# A nanobody against the acyl-CoA thioester hydrolase YbgC

Target, YbgC from Pseudomonadota: MNSSNKPSIFEHPIRIYWEDTDAGGIVFYANYLKFFERARTEWLRALGFGQQVLRDESGGMFVVSETAVKYHSPARLDDTLIVTAELQHGGKASLTIAQRAYLRAEGQTDRLLAEGTIRLGWVDSHTLKPGRIPAPVLEALK

Starting nanobody, numbered sequentially along its chain: QVQLVESGGGLVQAGGSLRLSCAASGSTISSYVVGWYRQAPGKQRELVAAISSDGGTMYADSVKGRFTLSRDNAKNTVYLQMNSLKPEDTAVYYCNVLENLEYWGQGTQVTVSS

Here is the predicted structure of the unmutated complex.
């Protein structure tokens, strides 16, 4: 969490390991969904809503209902990616997070590798029935 | 910068009640999300309840129905009413605004005896 009132885009660094790549030596495209999820998890942790908000300890959790991703360039073993998250649209029952993955290399401008939109809803962690996003969580993401 | 002081802790028998206060000074807290957290010995600090600027609340499952969070913006204070206390609720309780989670006060000790 920043010390100012200005909006900022959350960033999370991810190192590409062997397990993230396919036989061709580049990141398997589906793993970007995992990178986006890690970034959203760390964003919530930074806002004070760690695993308890994402698991059943708080009584609810986010679930993904839609994902759209566009892929521009590959990433390879040992690359450092910067994965972003920002609120695009927030409602009482759903929200949409814009997320991007950039390649960060020493002495170079970050290069966009993938970008997507992730729509999330909120469910009761015990019944799995849809519900309203708790107001404190929604306010924290704005 | 908002400065927060927790108070209202103490020793209470199981089934009893306490009201914790989170009083702010230096600036108002009316525009902040305020959370109450607790940390028992040997455990990680956990979120107990949070209240949005418009009064919307959320609670950890372990305290739902027993704890009630409210804010009094005129007094620049957030309250945690704790009813039906259990020994498992024994912890140091902290409040904080979500914009400043790198700084924590001393907290207030709650001890629930059987």

All structures and binding effects described here were predicted by a model, and none was measured experimentally.

## CDR2 and its neighbouring loops

The first step was D54L/G56W. In the binder's CDR2, Asp54 had no steady target contact, and Gly56 grazed target Ala135 and Pro136. The variant was predicted to hold on far more loosely than the starting design, which remained the baseline. It could not be placed reliably on the target. A tryptophan may have been too bulky where glycine had approached the helix.

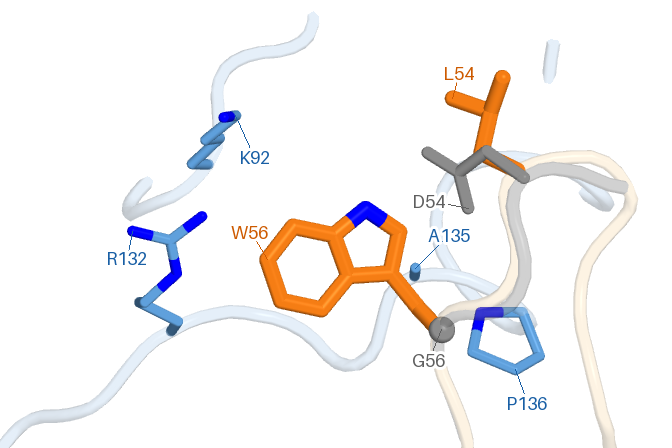
D54L/G56W near target Ala135 and Pro136, with old side chains gray, new ones orange and target residues blue. Dashes in these pictures mark polar contacts in a single prediction; the text goes by what most predictions agree on, which may be fewer bonds.

S53E/D54L/L98I combined the same Asp54 replacement with changes to binder Ser53, which hydrogen-bonded to target Glu139 through backbone and side chain, and Leu98, which rested on target Phe49. Predicted affinity turned out far lower, and no dependable binding mode emerged. Glutamate at 53 would have exchanged a hydrogen-bond donor for a repelling charge, a plausible contribution to the loss.

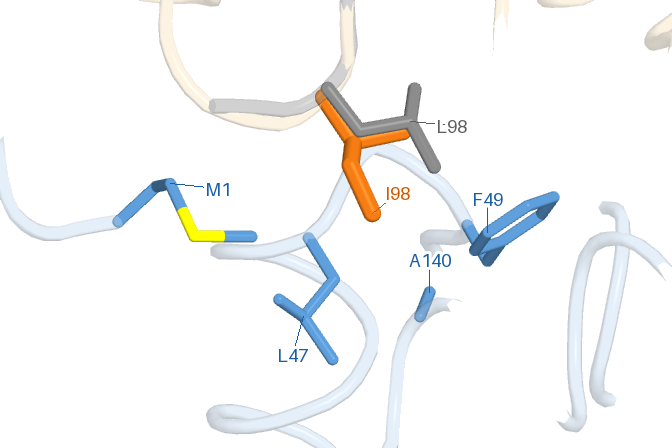
L98I beside target Leu47, Phe49 and Ala140.

S31D/G56S/E99T altered the binder's periphery: Ser31 brushed target Glu139, Gly56 skirted the same helix, and Glu99 had no lasting partner. The change was modelled as affinity-reducing, with the new contacts uncertain. An acid near Glu139, or the loss of glycine's backbone freedom, may have been responsible.

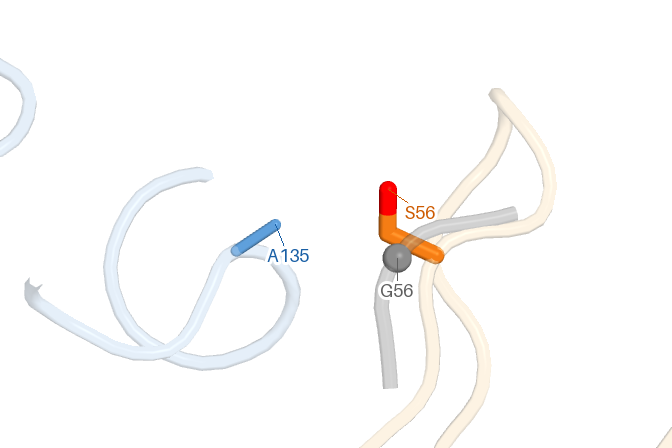
G56S beside target Ala135.

## CDR3 and the edges of the interface

E99Q/N100S replaced two binder CDR3 residues that lacked steady target contacts. Binding was expected to be stronger, and the variant became the baseline. Gln99 now lay against target Ala140, while Ser100 stayed free. Removing a negative charge may have eased the approach to the helix bearing Glu139, although the two replacements were never separated.

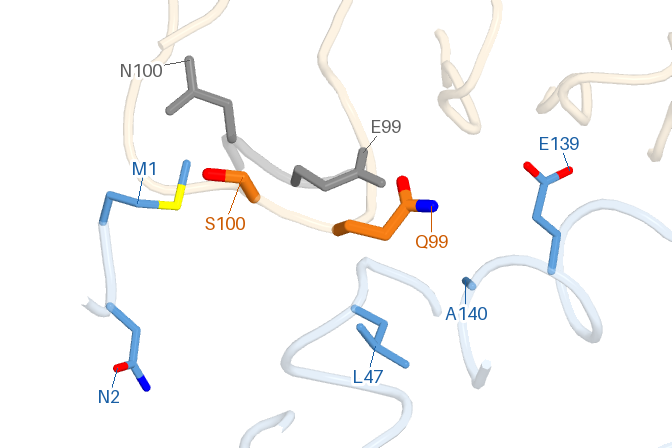
E99Q/N100S with target Leu47, Glu139 and Ala140.

Next came S31L/D54L. In the new baseline, binder Ser31 still brushed target Glu139, and binder Asp54 sat close to that like charge. The pair was likely a large setback for predicted binding, and the complex was poorly defined. Any relief of repulsion was apparently outweighed, perhaps because leucines suited these polar surroundings badly.

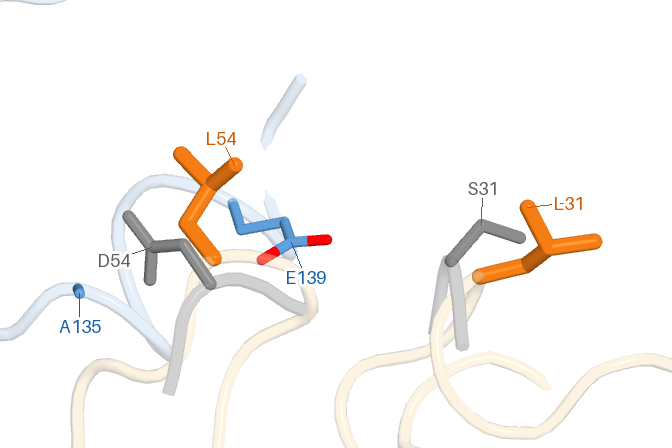
S31L/D54L near target Ala135 and Glu139.

Y32M/E102L changed binder Tyr32, in marginal contact with target Glu139, and binder Glu102, which had no regular partner. On this prediction, binding would be weaker. Met32 kept the marginal contact and Leu102 found none, so the contacts did not explain the loss.

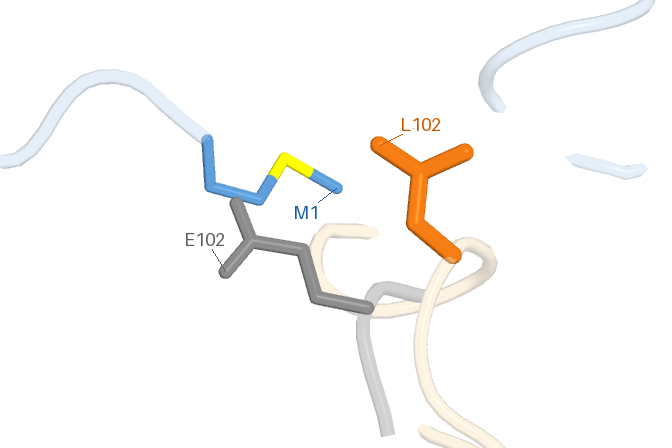
E102L with target Met1.

## The surface from target Phe49 to Pro136

I51L/D54S/M58L reached the centre of the interface. Binder Met58 nestled among target Phe49, Pro134, Pro136 and Val137, while binder Ile51 grazed Pro136 and Asp54 lay near Glu139. The modelled grip was far looser than the baseline's. Leu58 lost target Val137 and gained target Ser58, while Leu51 and Ser54 made only glancing contacts. Branched leucine may have followed this hydrophobic surface less well than flexible methionine.

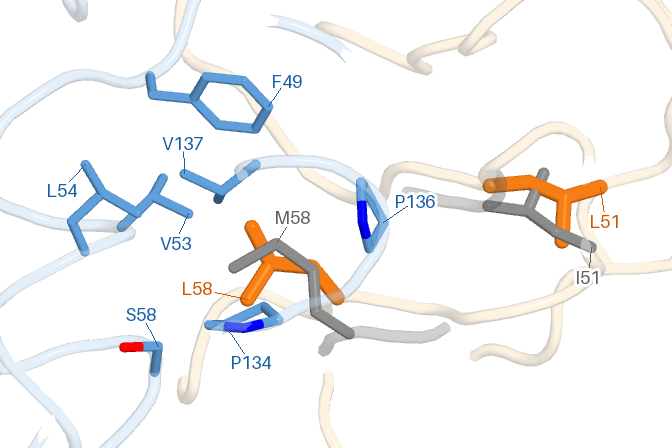
I51L/M58L with target Phe49, Ser58, Pro134, Pro136 and Val137.

Y32L/G56A changed two light contacts, binder Tyr32 with target Glu139 and binder Gly56 with target Ala135 and Pro136. Computed affinity came out far lower. Both contacts persisted and offered no explanation, though the loops' own conformations may have been strained.

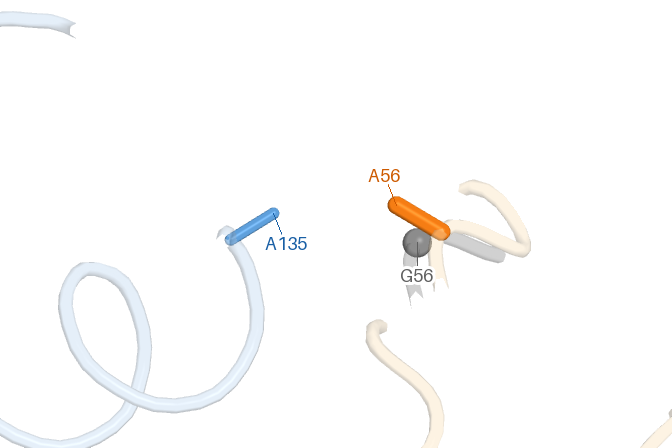
G56A beside target Ala135.

In S53Y/Q99Y/L101K, binder Ser53 had been hydrogen-bonded to target Glu139, and binder Gln99 and Leu101 had leaned on target Ala140 and Leu47, respectively. The combination was predicted to be strongly affinity-reducing. No trustworthy arrangement was found. Tyrosine probably could not reproduce serine's short-range hydrogen bonding, and lysine brought charge to a nonpolar contact.

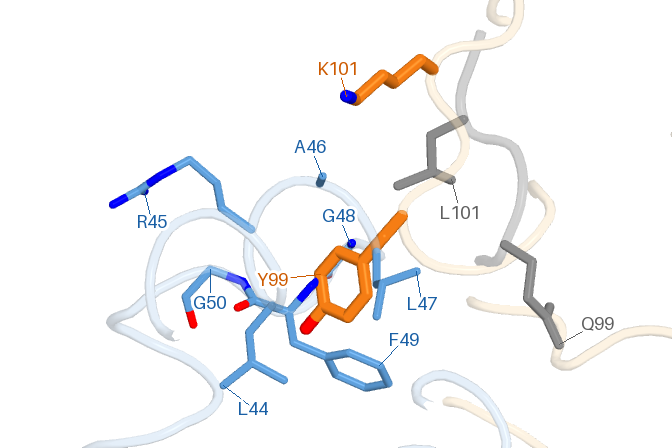
Q99Y/L101K near target Ala46, Leu47, Gly48 and Phe49.

G56D/Y59F/L101D replaced binder Gly56 beside the target helix, Tyr59, which skimmed target Glu57 and Ser58, and Leu101, which met target Leu47. Binding was expected to be weaker than the baseline's. Asp56 settled against target Ala135, but Asp101 left Leu47 and only grazed target Ala46. Putting a carboxylate at that hydrophobic site may have cost more than the new contact supplied.

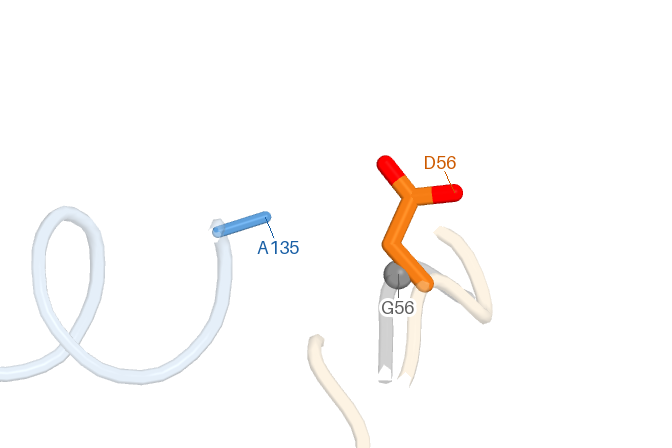
G56D beside target Ala135.

D54T/Y59A removed the binder's Asp54 charge near target Glu139 and its Tyr59 ring at the fringe of target Glu57 and Ser58. By the model's estimate, this was likely a major setback. The binder's position was unresolved. Since neither original residue pressed on the target, their value may have lain in supporting the shape of CDR2.

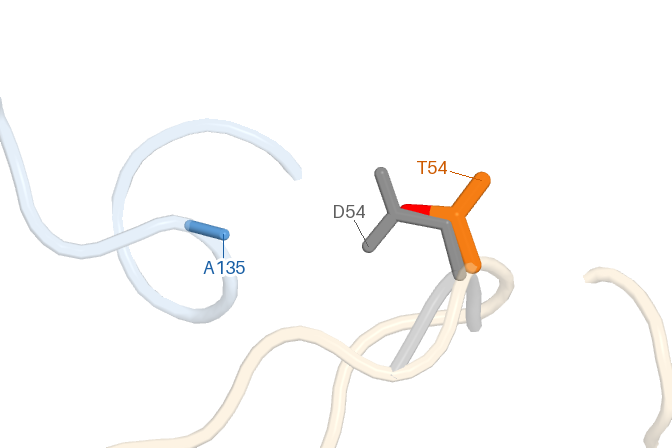
D54T near target Ala135.

## The helix face from target Ala135 to Glu139

A50S/S52P/S53D changed a row of binder contacts: Ala50 on target Pro136, Ser52 on Ala135 and Pro136, and Ser53 bonded to Glu139. The prediction made binding far weaker and left the new contacts unknown. Proline could have distorted the loop, while aspartate would have faced the target's acid with another acid.

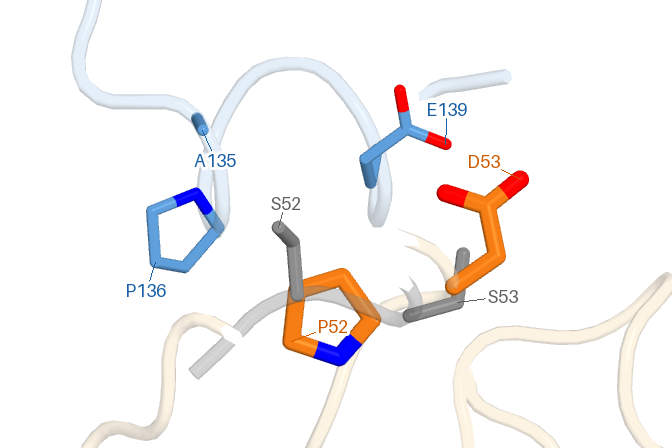
S52P/S53D with target Ala135, Pro136 and Glu139.

S52R/M58I/L101M involved binder Ser52 against target Ala135 and Pro136, Met58 in the adjoining hydrophobic patch, and Leu101 against target Leu47. The binder was predicted to hold on much more loosely than the baseline, and it adopted no convincing orientation. Arginine may have crowded the helix, and isoleucine may have lacked methionine's reach.

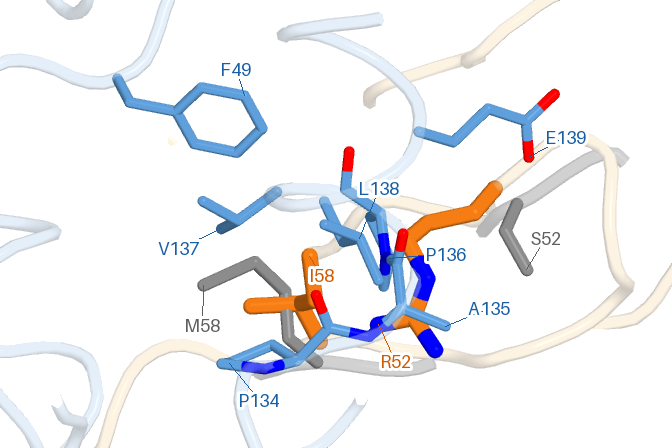
S52R/M58I with target Phe49 and the stretch from Pro134 to Glu139.

Y32F/S52P/L101Y revisited binder Ser52 on the helix and Leu101 on target Leu47, along with Tyr32 at the edge of target Glu139. Modelled affinity was much lower, with no reliable structure to inspect. Both variants containing Pro52 fared badly, consistent with a backbone intolerant of proline, although neither isolated it.

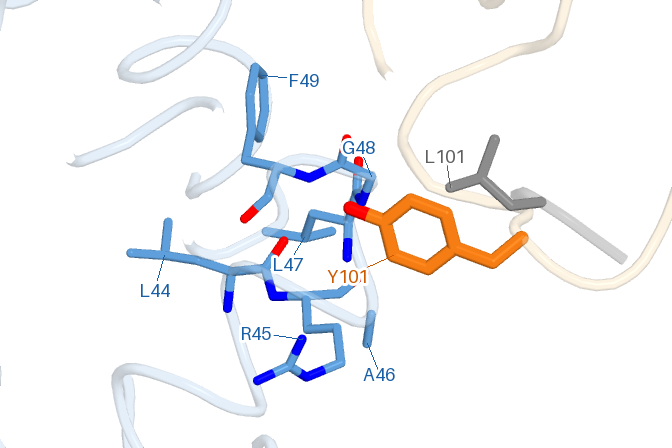
L101Y near target Ala46, Leu47 and Gly48.

Y32L/V33F/S52G enlarged binder Val33, seated on target Pro136 and Glu139, and also replaced the peripheral Tyr32 and the helix-facing Ser52. The change was computed to reduce affinity sharply, and the binding geometry remained uncertain. Phenylalanine may have overfilled valine's space, while glycine removed a small side chain that had fitted the helix.

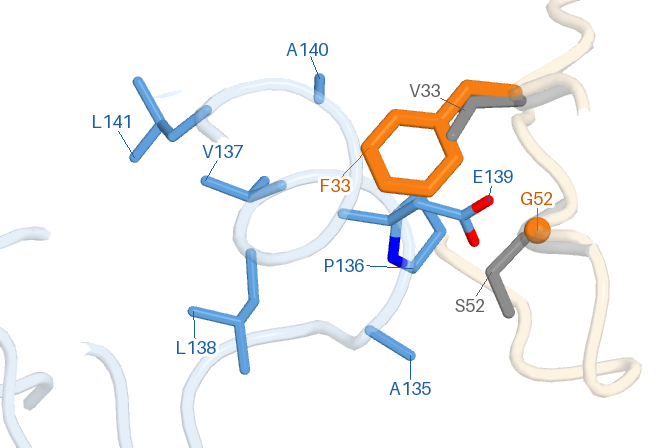
V33F/S52G with target Ala135, Pro136, Glu139 and Ala140.

## CDR3 beside target Ala46 to Gly48

Y32M/L101P/E102L replaced binder Tyr32, which brushed target Glu139, Leu101, which rested on target Leu47, and the unengaged Glu102. Binding was expected to be stronger than the baseline's, and all three replacements were kept. Met32 still brushed Glu139 and Pro101 had no steady contact, but Leu102 now met target Gly48, and binder Ser100 reached target Ala46. Because Y32M/E102L alone had lost ground against the same baseline, L101P made the difference in this setting. Proline probably reshaped CDR3 so that its neighbours could reach the target.

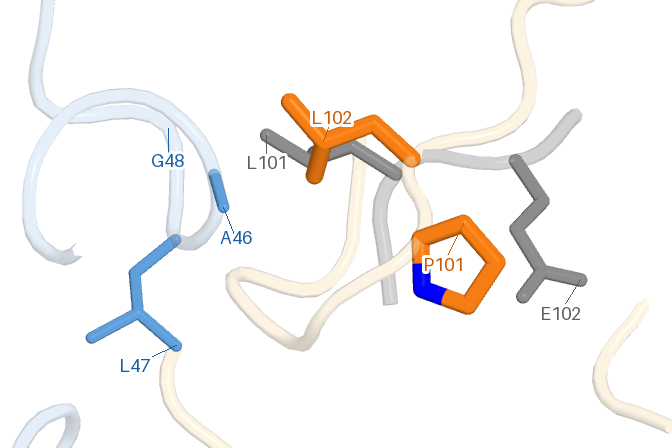
L101P/E102L with target Ala46, Leu47 and Gly48.

## The whole interface

The best design carried Y32M/E99Q/N100S/L101P/E102L. It was predicted to bind far better than the starting nanobody, with moderate confidence in the modelled interface.

Its sequence: QVQLVESGGGLVQAGGSLRLSCAASGSTISSMVVGWYRQAPGKQRELVAAISSDGGTMYADSVKGRFTLSRDNAKNTVYLQMNSLKPEDTAVYYCNVLQSPLYWGQGTQVTVSS

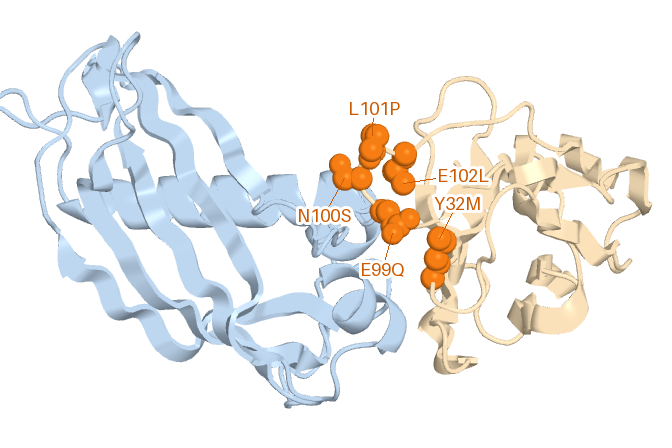
The final complex, with the target pale blue, the binder pale orange and the side chains changed from the start as orange spheres.

The predictions favored compact binder side chains against the target helix: Val33, Ala50 and Ser52 around Pro136, and Ser53 as a neutral hydrogen-bond donor to Glu139. They retained flexible, hydrophobic Met58 on target Pro134, Pro136 and Val137, and binder Leu47 and Leu98 on target Phe49. The unaltered framework added hydrogen bonds from Tyr37, Gln44, Asp61 and Lys64 to target Gly48, Gln51, Glu57 and Ser58, respectively.

Both predicted gains involved CDR3, favoring neutral polar residues at 99 and 100, and proline at 101 together with leucine at 102. The predictions disfavored combinations that put bulk at binder positions 33, 52 or 53, proline at 52, an acid at 53 or a charge at 101. Every variant replacing binder Asp54 or Gly56 also lost ground, although always alongside other replacements, so the models favored keeping CDR2 intact even where it made little contact.